A computational notebook on a minibinder for a bacterial response regulator

The target is a response regulator from Bacteria, a member of a family of signalling proteins that typically switch state when phosphorylated. The site poses a mixed chemical problem. One helix offers a greasy face of Ile87, Leu90, Leu91 and Ile94, while the neighbouring strand and loops, from Ile99 to Lys108, bring exposed backbone, positive charge, a tyrosine and two prolines. A binder has to satisfy both. The structures and the binding outcomes described here all come from a structure prediction model; none is a laboratory measurement.

Target sequence: MNTRTVLFVDDDQMVLNSLKRGLFEEPYNMLFASSGKEALEIMEQREVHVLVTDMRMPEMSGLELLRAARKTHNNVVRIVLSGYTQISTLLTAINQGDIYKYIPKPWKLEEEFKPSILEAIEQYNLRAKKEDPSKVQEQETPDLKVHLKNAG

Starting binder, 89 residues: MSLETAERIFHKAINLYLRMPRHMRPAGKREFARYVRRAAAHPHDVDAFRDLVRFLRRLIEKFAHRFTPADRRKIERRLRELERELRRQ

Folding the sequences together gives this model.
Amino acid sequence: MNTRTVLFVDDDQMVLNSLKRGLFEEPYNMLFASSGKEALEIMEQREVHVLVTDMRMPEMSGLELLRAARKTHNNVVRIVLSGYTQISTLLTAINQGDIYKYIPKPWKLEEEFKPSILEAIEQYNLRAKKEDPSKVQEQETPDLKVHLKNAG
Amino acid sequence: MSLETAERIFHKAINLYLRMPRHMRPAGKREFARYVRRAAAHPHDVDAFRDLVRFLRRLIEKFAHRFTPADRRKIERRLRELERELRRQ
């Protein structure tokens, strides 16, 4: 099974540095971008499976990034980081179908952030299996077992 | 209801709605937005959150036959956890 790649996007370098340190031992490759434009350039050059973006960023907002990623990289699982005061923007992202999951700011790294990323990776893996016909669920043949063991 | 509890319920409710398949969400998206805005504006009003969760229950039941059995079990478990938490308020 291929190791998955997660792209984290935030214009605040201190946040990116904190994530680099906090996620160091996680079982996936990590890429980091400081803007929406940089994130899209990375996605054109590298295979990304999960996109995690801050909502408020200068020039290209997280919402604009999510829309662009949906158009050009539809299979990427998209997560937004959003504070409580950004409800209207969050509702727009939800209603336009641009996100898989929302993580509140501030977050708890062990209880909320890490599990959410792993869940998103699992969602990507499920999508990949459905797109490969050889991995469509094989019908488990009902075991109409003749009881060959007569242990008795 | 404490602000911390309200934020936790709010977060879980939004993410529960996001578990619905995208094609099912247009049927209720205007109502969802209205319930979410009301709950956000009144974080101490337990009834605002109960109404949001009741809406989610109705929506999930309306489209229950469209979920796989596995997805239905996961969504139902999360919904029951929310309902239980609200009863304690």

The starting design lays its first two helices on this site. Each mutant below is compared with the reference, meaning the best design so far, and at first that is the starting design.

The first mutation puts methionine in place of Ile14, a first-helix residue that packs against the target's Tyr102. The affinity conferred by methionine is predicted to trail that of the reference by a wide margin. The model finds no placement it trusts, so there are no new contacts to read. Methionine is also hydrophobic but more flexible, which may suit this spot less well. The reference is unchanged.

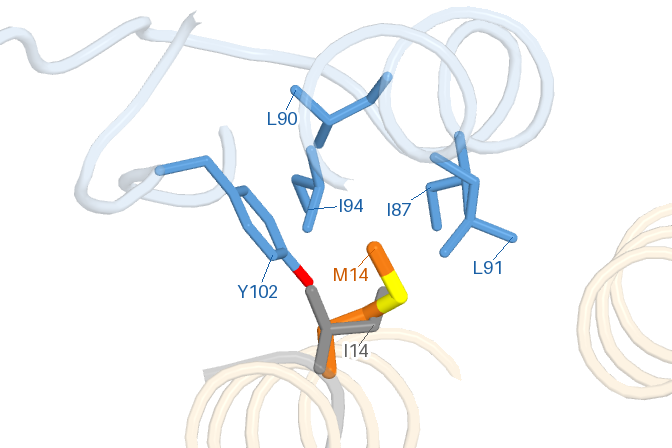
Methionine in place of Ile14, with the old side chain gray, the new one orange, and target residues Ile87, Leu90, Leu91, Ile94 and Tyr102 blue. Throughout, dashed lines are the polar contacts of just the one model drawn; only those that persist from model to model count as bonds in the text.

Next comes valine in place of Asn15. Asn15 packs on the target's Lys101, and its side chain hydrogen-bonds to the backbone of Tyr102. Note re valine at 15: it is predicted to weaken affinity for the target severely. Again no reliable pose emerges. Valine's side chain cannot form hydrogen bonds, so losing that link to the strand is a likely cause. Asn15 stays.

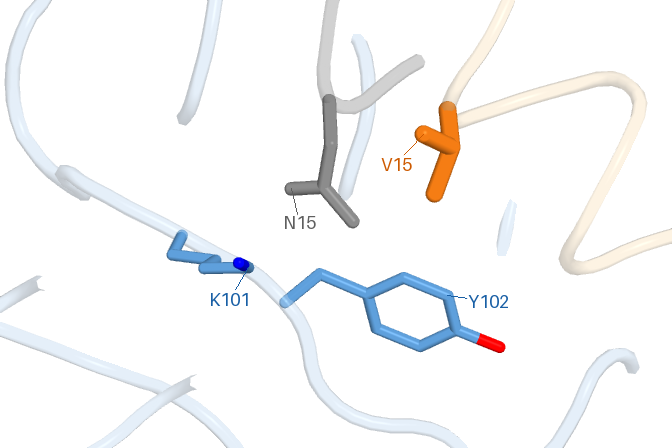
Valine in place of Asn15, beside target residues Lys101 and Tyr102.

The third mutant carries valine in place of Leu18, which reaches the target's Ile94, Ile99 and Lys101 from the first helix. Honestly, the valine mutant looks like a step backward in the prediction, a clear one. Val18 still packs on Ile94 and Ile99 but no longer on Lys101, probably because it is shorter. Leu18 is kept.

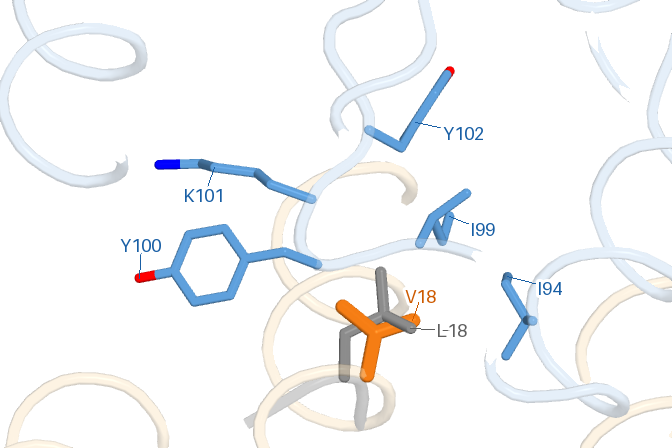
Valine in place of Leu18, near target residues Ile94, Ile99, Tyr100, Lys101 and Tyr102.

The same position now takes glutamine in place of Leu18, trading those hydrophobic contacts for a polar side chain of similar length. Swap in glutamine and the binder ends up, by prediction, far weaker. The model commits to no pose. A polar amide probably pays too much to sit against Ile94 and Ile99. The reference remains the starting design.

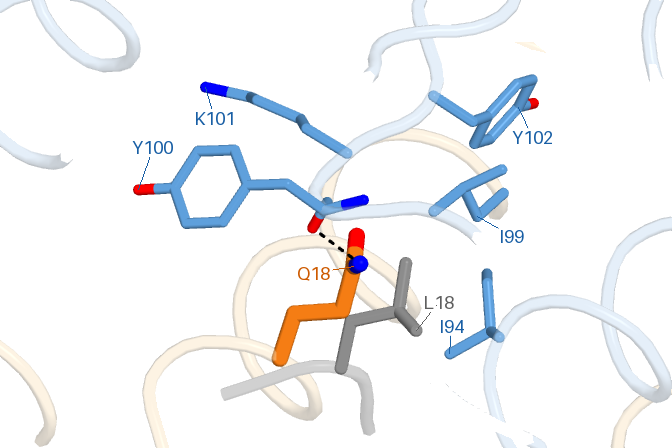
Glutamine in place of Leu18, near target residues Ile94, Ile99, Tyr100, Lys101 and Tyr102.

On the second helix, phenylalanine goes in place of Ala39, which makes only a marginal contact with the target's Tyr84. The affinity conferred by phenylalanine is expected to trail that of the reference. Phe39 gets no closer to Tyr84 than alanine did. Elsewhere Ile14 gains Ile94, Arg19 comes near the like-charged Lys101, and Ala33 loses Leu91. The large ring seems to add bulk without earning a contact of its own. Ala39 stays.

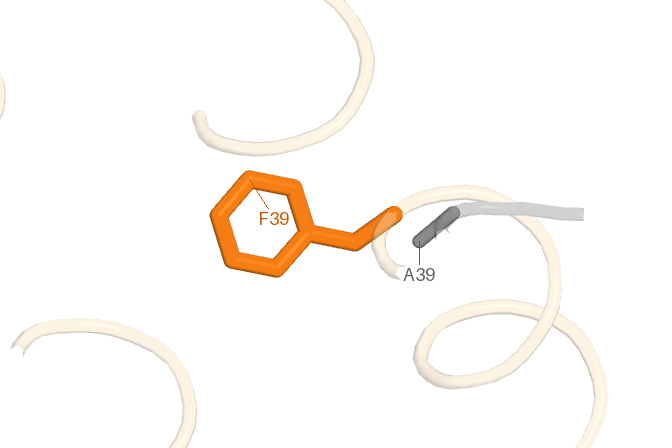
Phenylalanine in place of Ala39, where no target residue is close enough to be drawn.

Isoleucine in place of Ala33 enlarges a small second-helix residue that packs on the target's Leu91. Note re isoleucine at 33: the model expects it to weaken affinity for the target. Ile33 touches both Leu91 and Asn95, and Lys29 gains a hydrogen bond to the backbone of Asn95. But the pose shifts, and Phe10 loses Ile87, Tyr17 loses Ile94 and Phe32 loses Leu91. The added bulk may be pushing the helices out of place. Ala33 is retained.

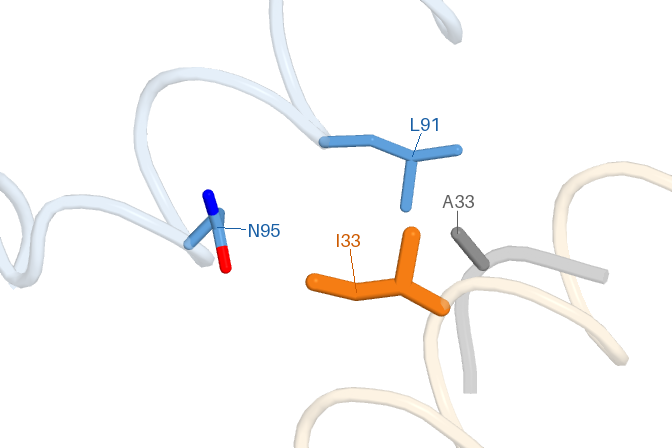
Isoleucine in place of Ala33, beside target residues Leu91 and Asn95.

Back on the first helix, the mutation is isoleucine in place of Tyr17, whose ring packs on the target's Ile94. Honestly, the isoleucine mutant looks like a step backward, as far as the model can tell. Ile17 holds no lasting contact, the pose moves, Ala33 loses Leu91, and Arg78 loses its salt bridge with the target's Glu119. The smaller side chain may simply not reach. Tyr17 stays.

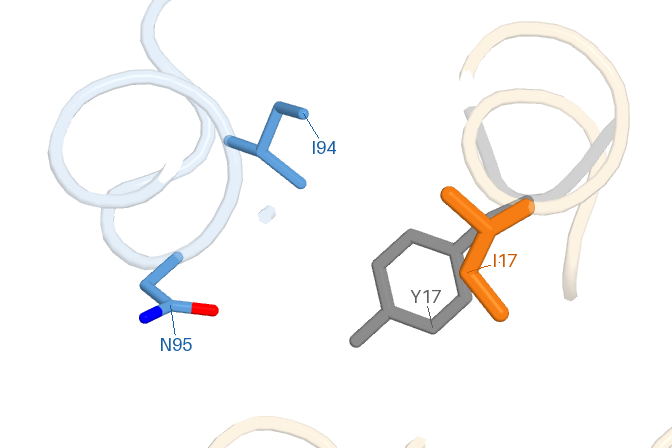
Isoleucine in place of Tyr17, near target residues Ile94 and Asn95.

The next mutant has tyrosine in place of Phe32, a second-helix residue resting on the target's Leu91. Swap in tyrosine and the binder ends up a weaker one, the model predicts. Tyr32 only grazes Leu91, the pose shifts, and Ala33 loses Leu91 too, although Lys29 gains a hydrogen bond to the backbone of Asn95. The added hydroxyl is probably a poor match for leucine. The reference is still the starting design.

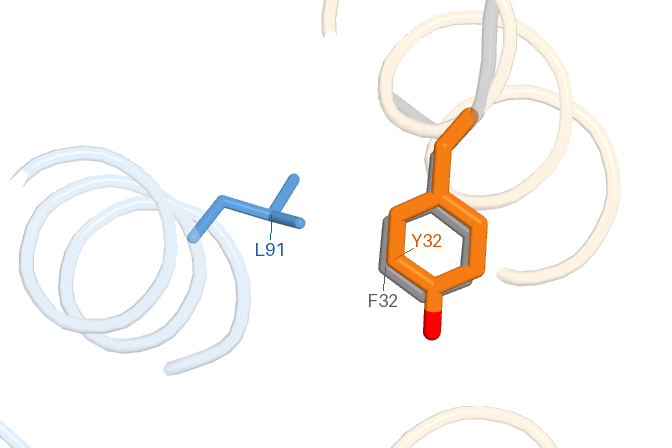
Tyrosine in place of Phe32, with the old binder laid onto the new pose, beside target residue Leu91.

Attention moves to the start of the first helix, with arginine in place of Glu7, which packs on the target's Tyr84. The affinity conferred by arginine is predicted to exceed that of the reference. Arg7 keeps Tyr84, adds packing on Pro106, and its side chain hydrogen-bonds to the backbone of Lys105. Its greater length likely lets it reach the loop. Arg7 is carried forward, and this mutant becomes the reference.

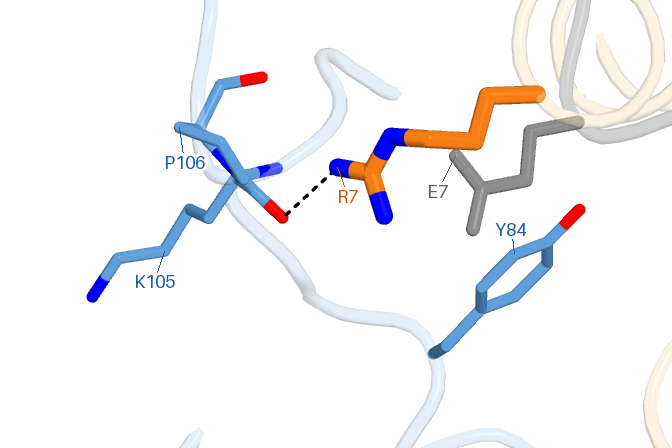
Arginine in place of Glu7, beside target residues Tyr84, Lys105 and Pro106.

With Arg7 in place, threonine replaces Arg22. Arg22 packs on the target's Gly97 and hydrogen-bonds to its backbone, but also sits near the like-charged Arg70. Note re threonine at 22: it is predicted to leave affinity for the target about as it is. Thr22 makes no lasting contact. Relief from the nearby positive charge may offset the lost hydrogen bond. Arg22 stays in the reference.

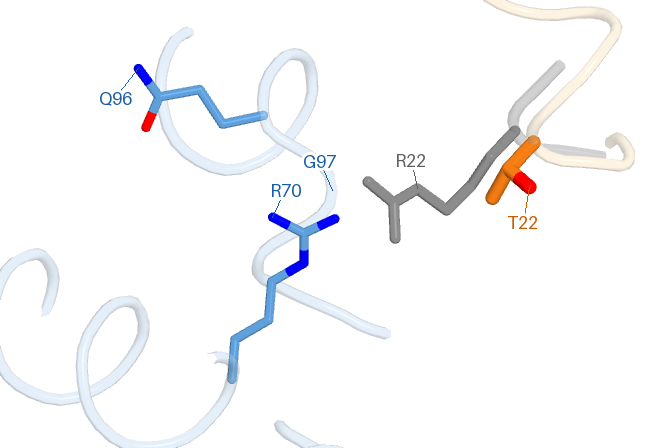
Threonine in place of Arg22, near target residues Arg70, Gln96 and Gly97.

Methionine in place of Phe10 alters a first-helix residue that packs on the target's Tyr84 and Ile87. Honestly, the methionine mutant looks like a step backward, on the model's reckoning. Met10 keeps Tyr84 but loses Ile87. The pose shifts, and Arg19 gives up its packing on Tyr100 and its hydrogen bond to that residue's backbone, coming near Lys101 and forming a salt bridge with Glu119 instead. Losing the aromatic ring is one plausible cause. Phe10 is kept.

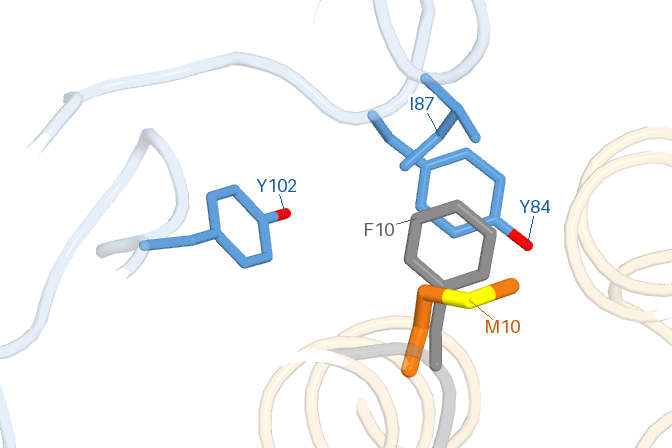
Methionine in place of Phe10, near target residues Tyr84, Ile87 and Tyr102.

Position 18 returns with tyrosine in place of Leu18, which still packs on Ile94, Ile99 and Lys101. Swap in tyrosine and the binder ends up a much weaker one in the prediction. There is no dependable pose. Tyrosine is bulkier than leucine and carries a polar hydroxyl, either of which could be unwelcome here. Leu18 stays.

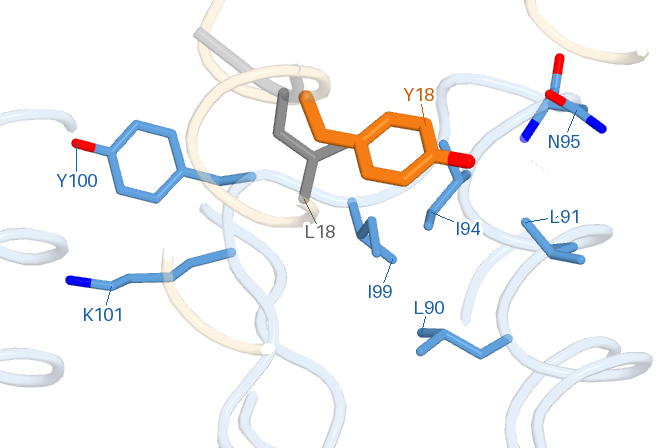
Tyrosine in place of Leu18, laid onto the earlier design's pose, near target residues Leu90, Leu91, Ile94, Asn95, Ile99, Tyr100 and Lys101.

Then glutamate is tried in place of Leu18, setting a negative charge near Lys101 but also against the two isoleucines. The affinity conferred by glutamate is predicted to trail that of the reference by a wide margin. The pose is again unreliable. Burying a charge beside Ile94 and Ile99 is probably costly, whatever Lys101 might offer. The reference does not change.

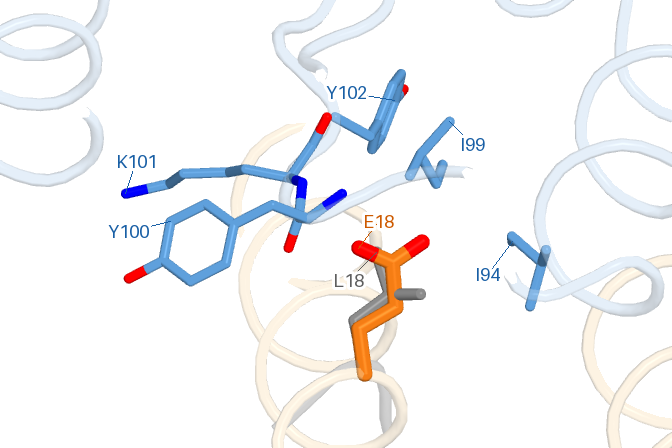
Glutamate in place of Leu18, laid onto the earlier design's pose, near target residues Ile94, Ile99, Tyr100, Lys101 and Tyr102.

Leucine in place of Arg7 tests the residue that now packs on Tyr84 and Pro106 and hydrogen-bonds to the backbone of Lys105. Note re leucine at 7: the prediction is that it weakens affinity for the target greatly. Leu7 keeps only Tyr84, and the pose shifts, though Arg19 gains a salt bridge with Glu119. Leucine cannot replace the hydrogen bond, which likely matters. Arg7 stays.

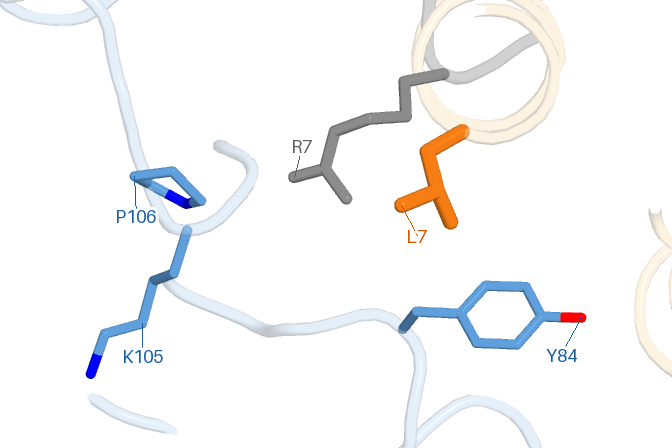
Leucine in place of Arg7, beside target residues Tyr84, Lys105 and Pro106.

A second change at position 32 puts leucine in place of Phe32, which packs on Leu91. Honestly, the leucine mutant looks like a wash in the model. Leu32 makes only slight contact with Ile94, but Phe10 gains Tyr102, Arg22 gains Asp98, and Arg37 hydrogen-bonds to Ser88. These gains may balance the lost packing. Phe32 stays in the reference.

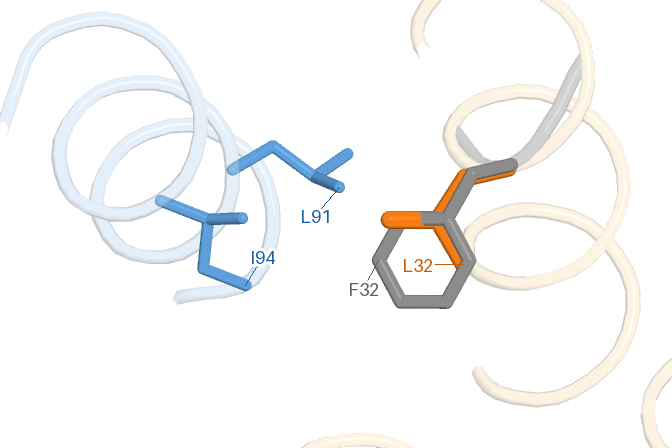
Leucine in place of Phe32, near target residues Leu91 and Ile94.

Leucine in place of Phe10 revisits the residue on Tyr84 and Ile87. Swap in leucine and the binder ends up weaker, according to the prediction. Leu10 touches the same two residues, so its own contacts do not explain the drop. Arg19, however, loses Tyr100, both packing and backbone hydrogen bond, while gaining a salt bridge with Glu119. Phe10 remains.

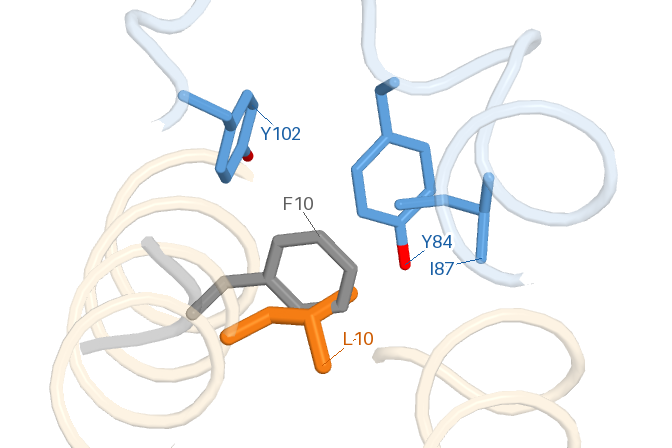
Leucine in place of Phe10, near target residues Tyr84, Ile87 and Tyr102.

Glycine in place of His11 removes a side chain that packs on the target's Tyr102 and Pro104. The affinity conferred by glycine is predicted to exceed that of the reference by a wide margin. Gly11 itself hardly meets Tyr102 or Pro104. Its neighbours do more: Arg7 hydrogen-bonds to the backbone of Pro104 and packs on Lys105, and Phe10 packs on Tyr102. Removing the bulk of histidine may make room for them. Gly11 is carried forward with Arg7 as the new reference.

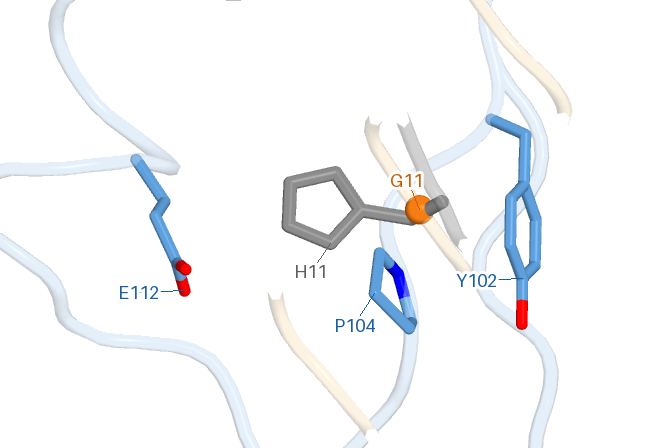
Glycine in place of His11, near target residues Tyr102, Pro104 and Glu112.

Tryptophan in place of Val36 enlarges a second-helix residue that packs on Leu91. Note re tryptophan at 36: it is predicted to weaken affinity for the target. Trp36 touches Ile87, Leu90, Leu91 and Ile94, more than valine does. Yet Arg7 loses its hydrogen bond to the backbone of Pro104, and Phe10 loses Ile87 and Tyr102. The large ring system may win its contacts at its neighbours' expense. Val36 stays.

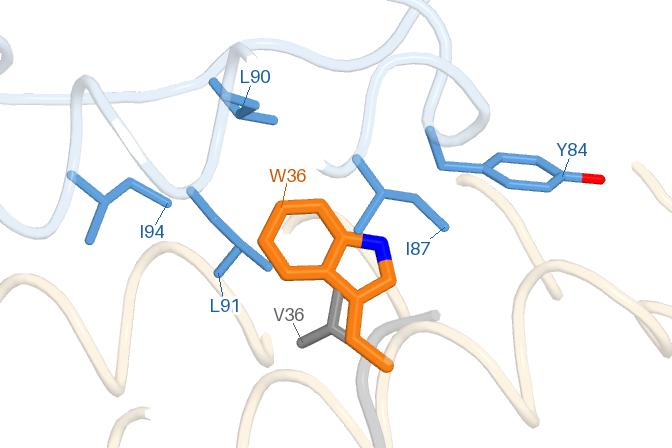
Tryptophan in place of Val36, near target residues Tyr84, Ile87, Leu90, Leu91 and Ile94.

The best design overall is therefore the starting binder with two mutations, arginine in place of Glu7 and glycine in place of His11. It is predicted to bind far better than the start. In its modelled interface, Arg7 also forms a salt bridge with the target's Glu112, and Glu4 forms one with Lys108.

Final binder: MSLETARRIFGKAINLYLRMPRHMRPAGKREFARYVRRAAAHPHDVDAFRDLVRFLRRLIEKFAHRFTPADRRKIERRLRELERELRRQ

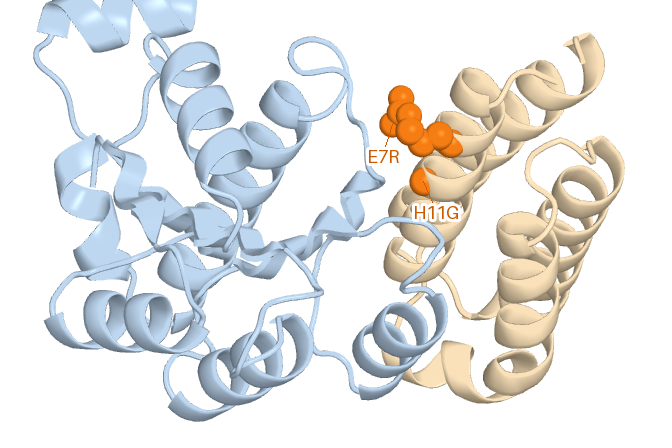
The whole final complex, with the target pale blue, the binder pale orange, and the side chains that differ from the start, at positions 7 and 11, as orange spheres.

What the predictions favor is a binder that treats the two halves of this site differently. Against the greasy helix and Ile99, position 18 wants leucine: valine is weaker, and glutamine, glutamate and tyrosine are much weaker. Position 10 favors phenylalanine over methionine or leucine, and position 17 favors tyrosine over isoleucine. Position 32 accepts phenylalanine or leucine about equally, but not tyrosine. Positions 33, 36 and 39 are best left small, since larger hydrophobic residues there cost predicted affinity even when they add contacts.

Along the strand and loop, Ile14 and Asn15 look hard to replace, though each has only one substitution against it. Position 7 wants a long, positively charged side chain that can hydrogen-bond to the loop's backbone, and position 11 favors glycine over histidine, perhaps for the space it leaves. Position 22 seems tolerant. The things to avoid are polar or charged groups against Ile94 and Ile99, and bulk that displaces neighbours already well placed.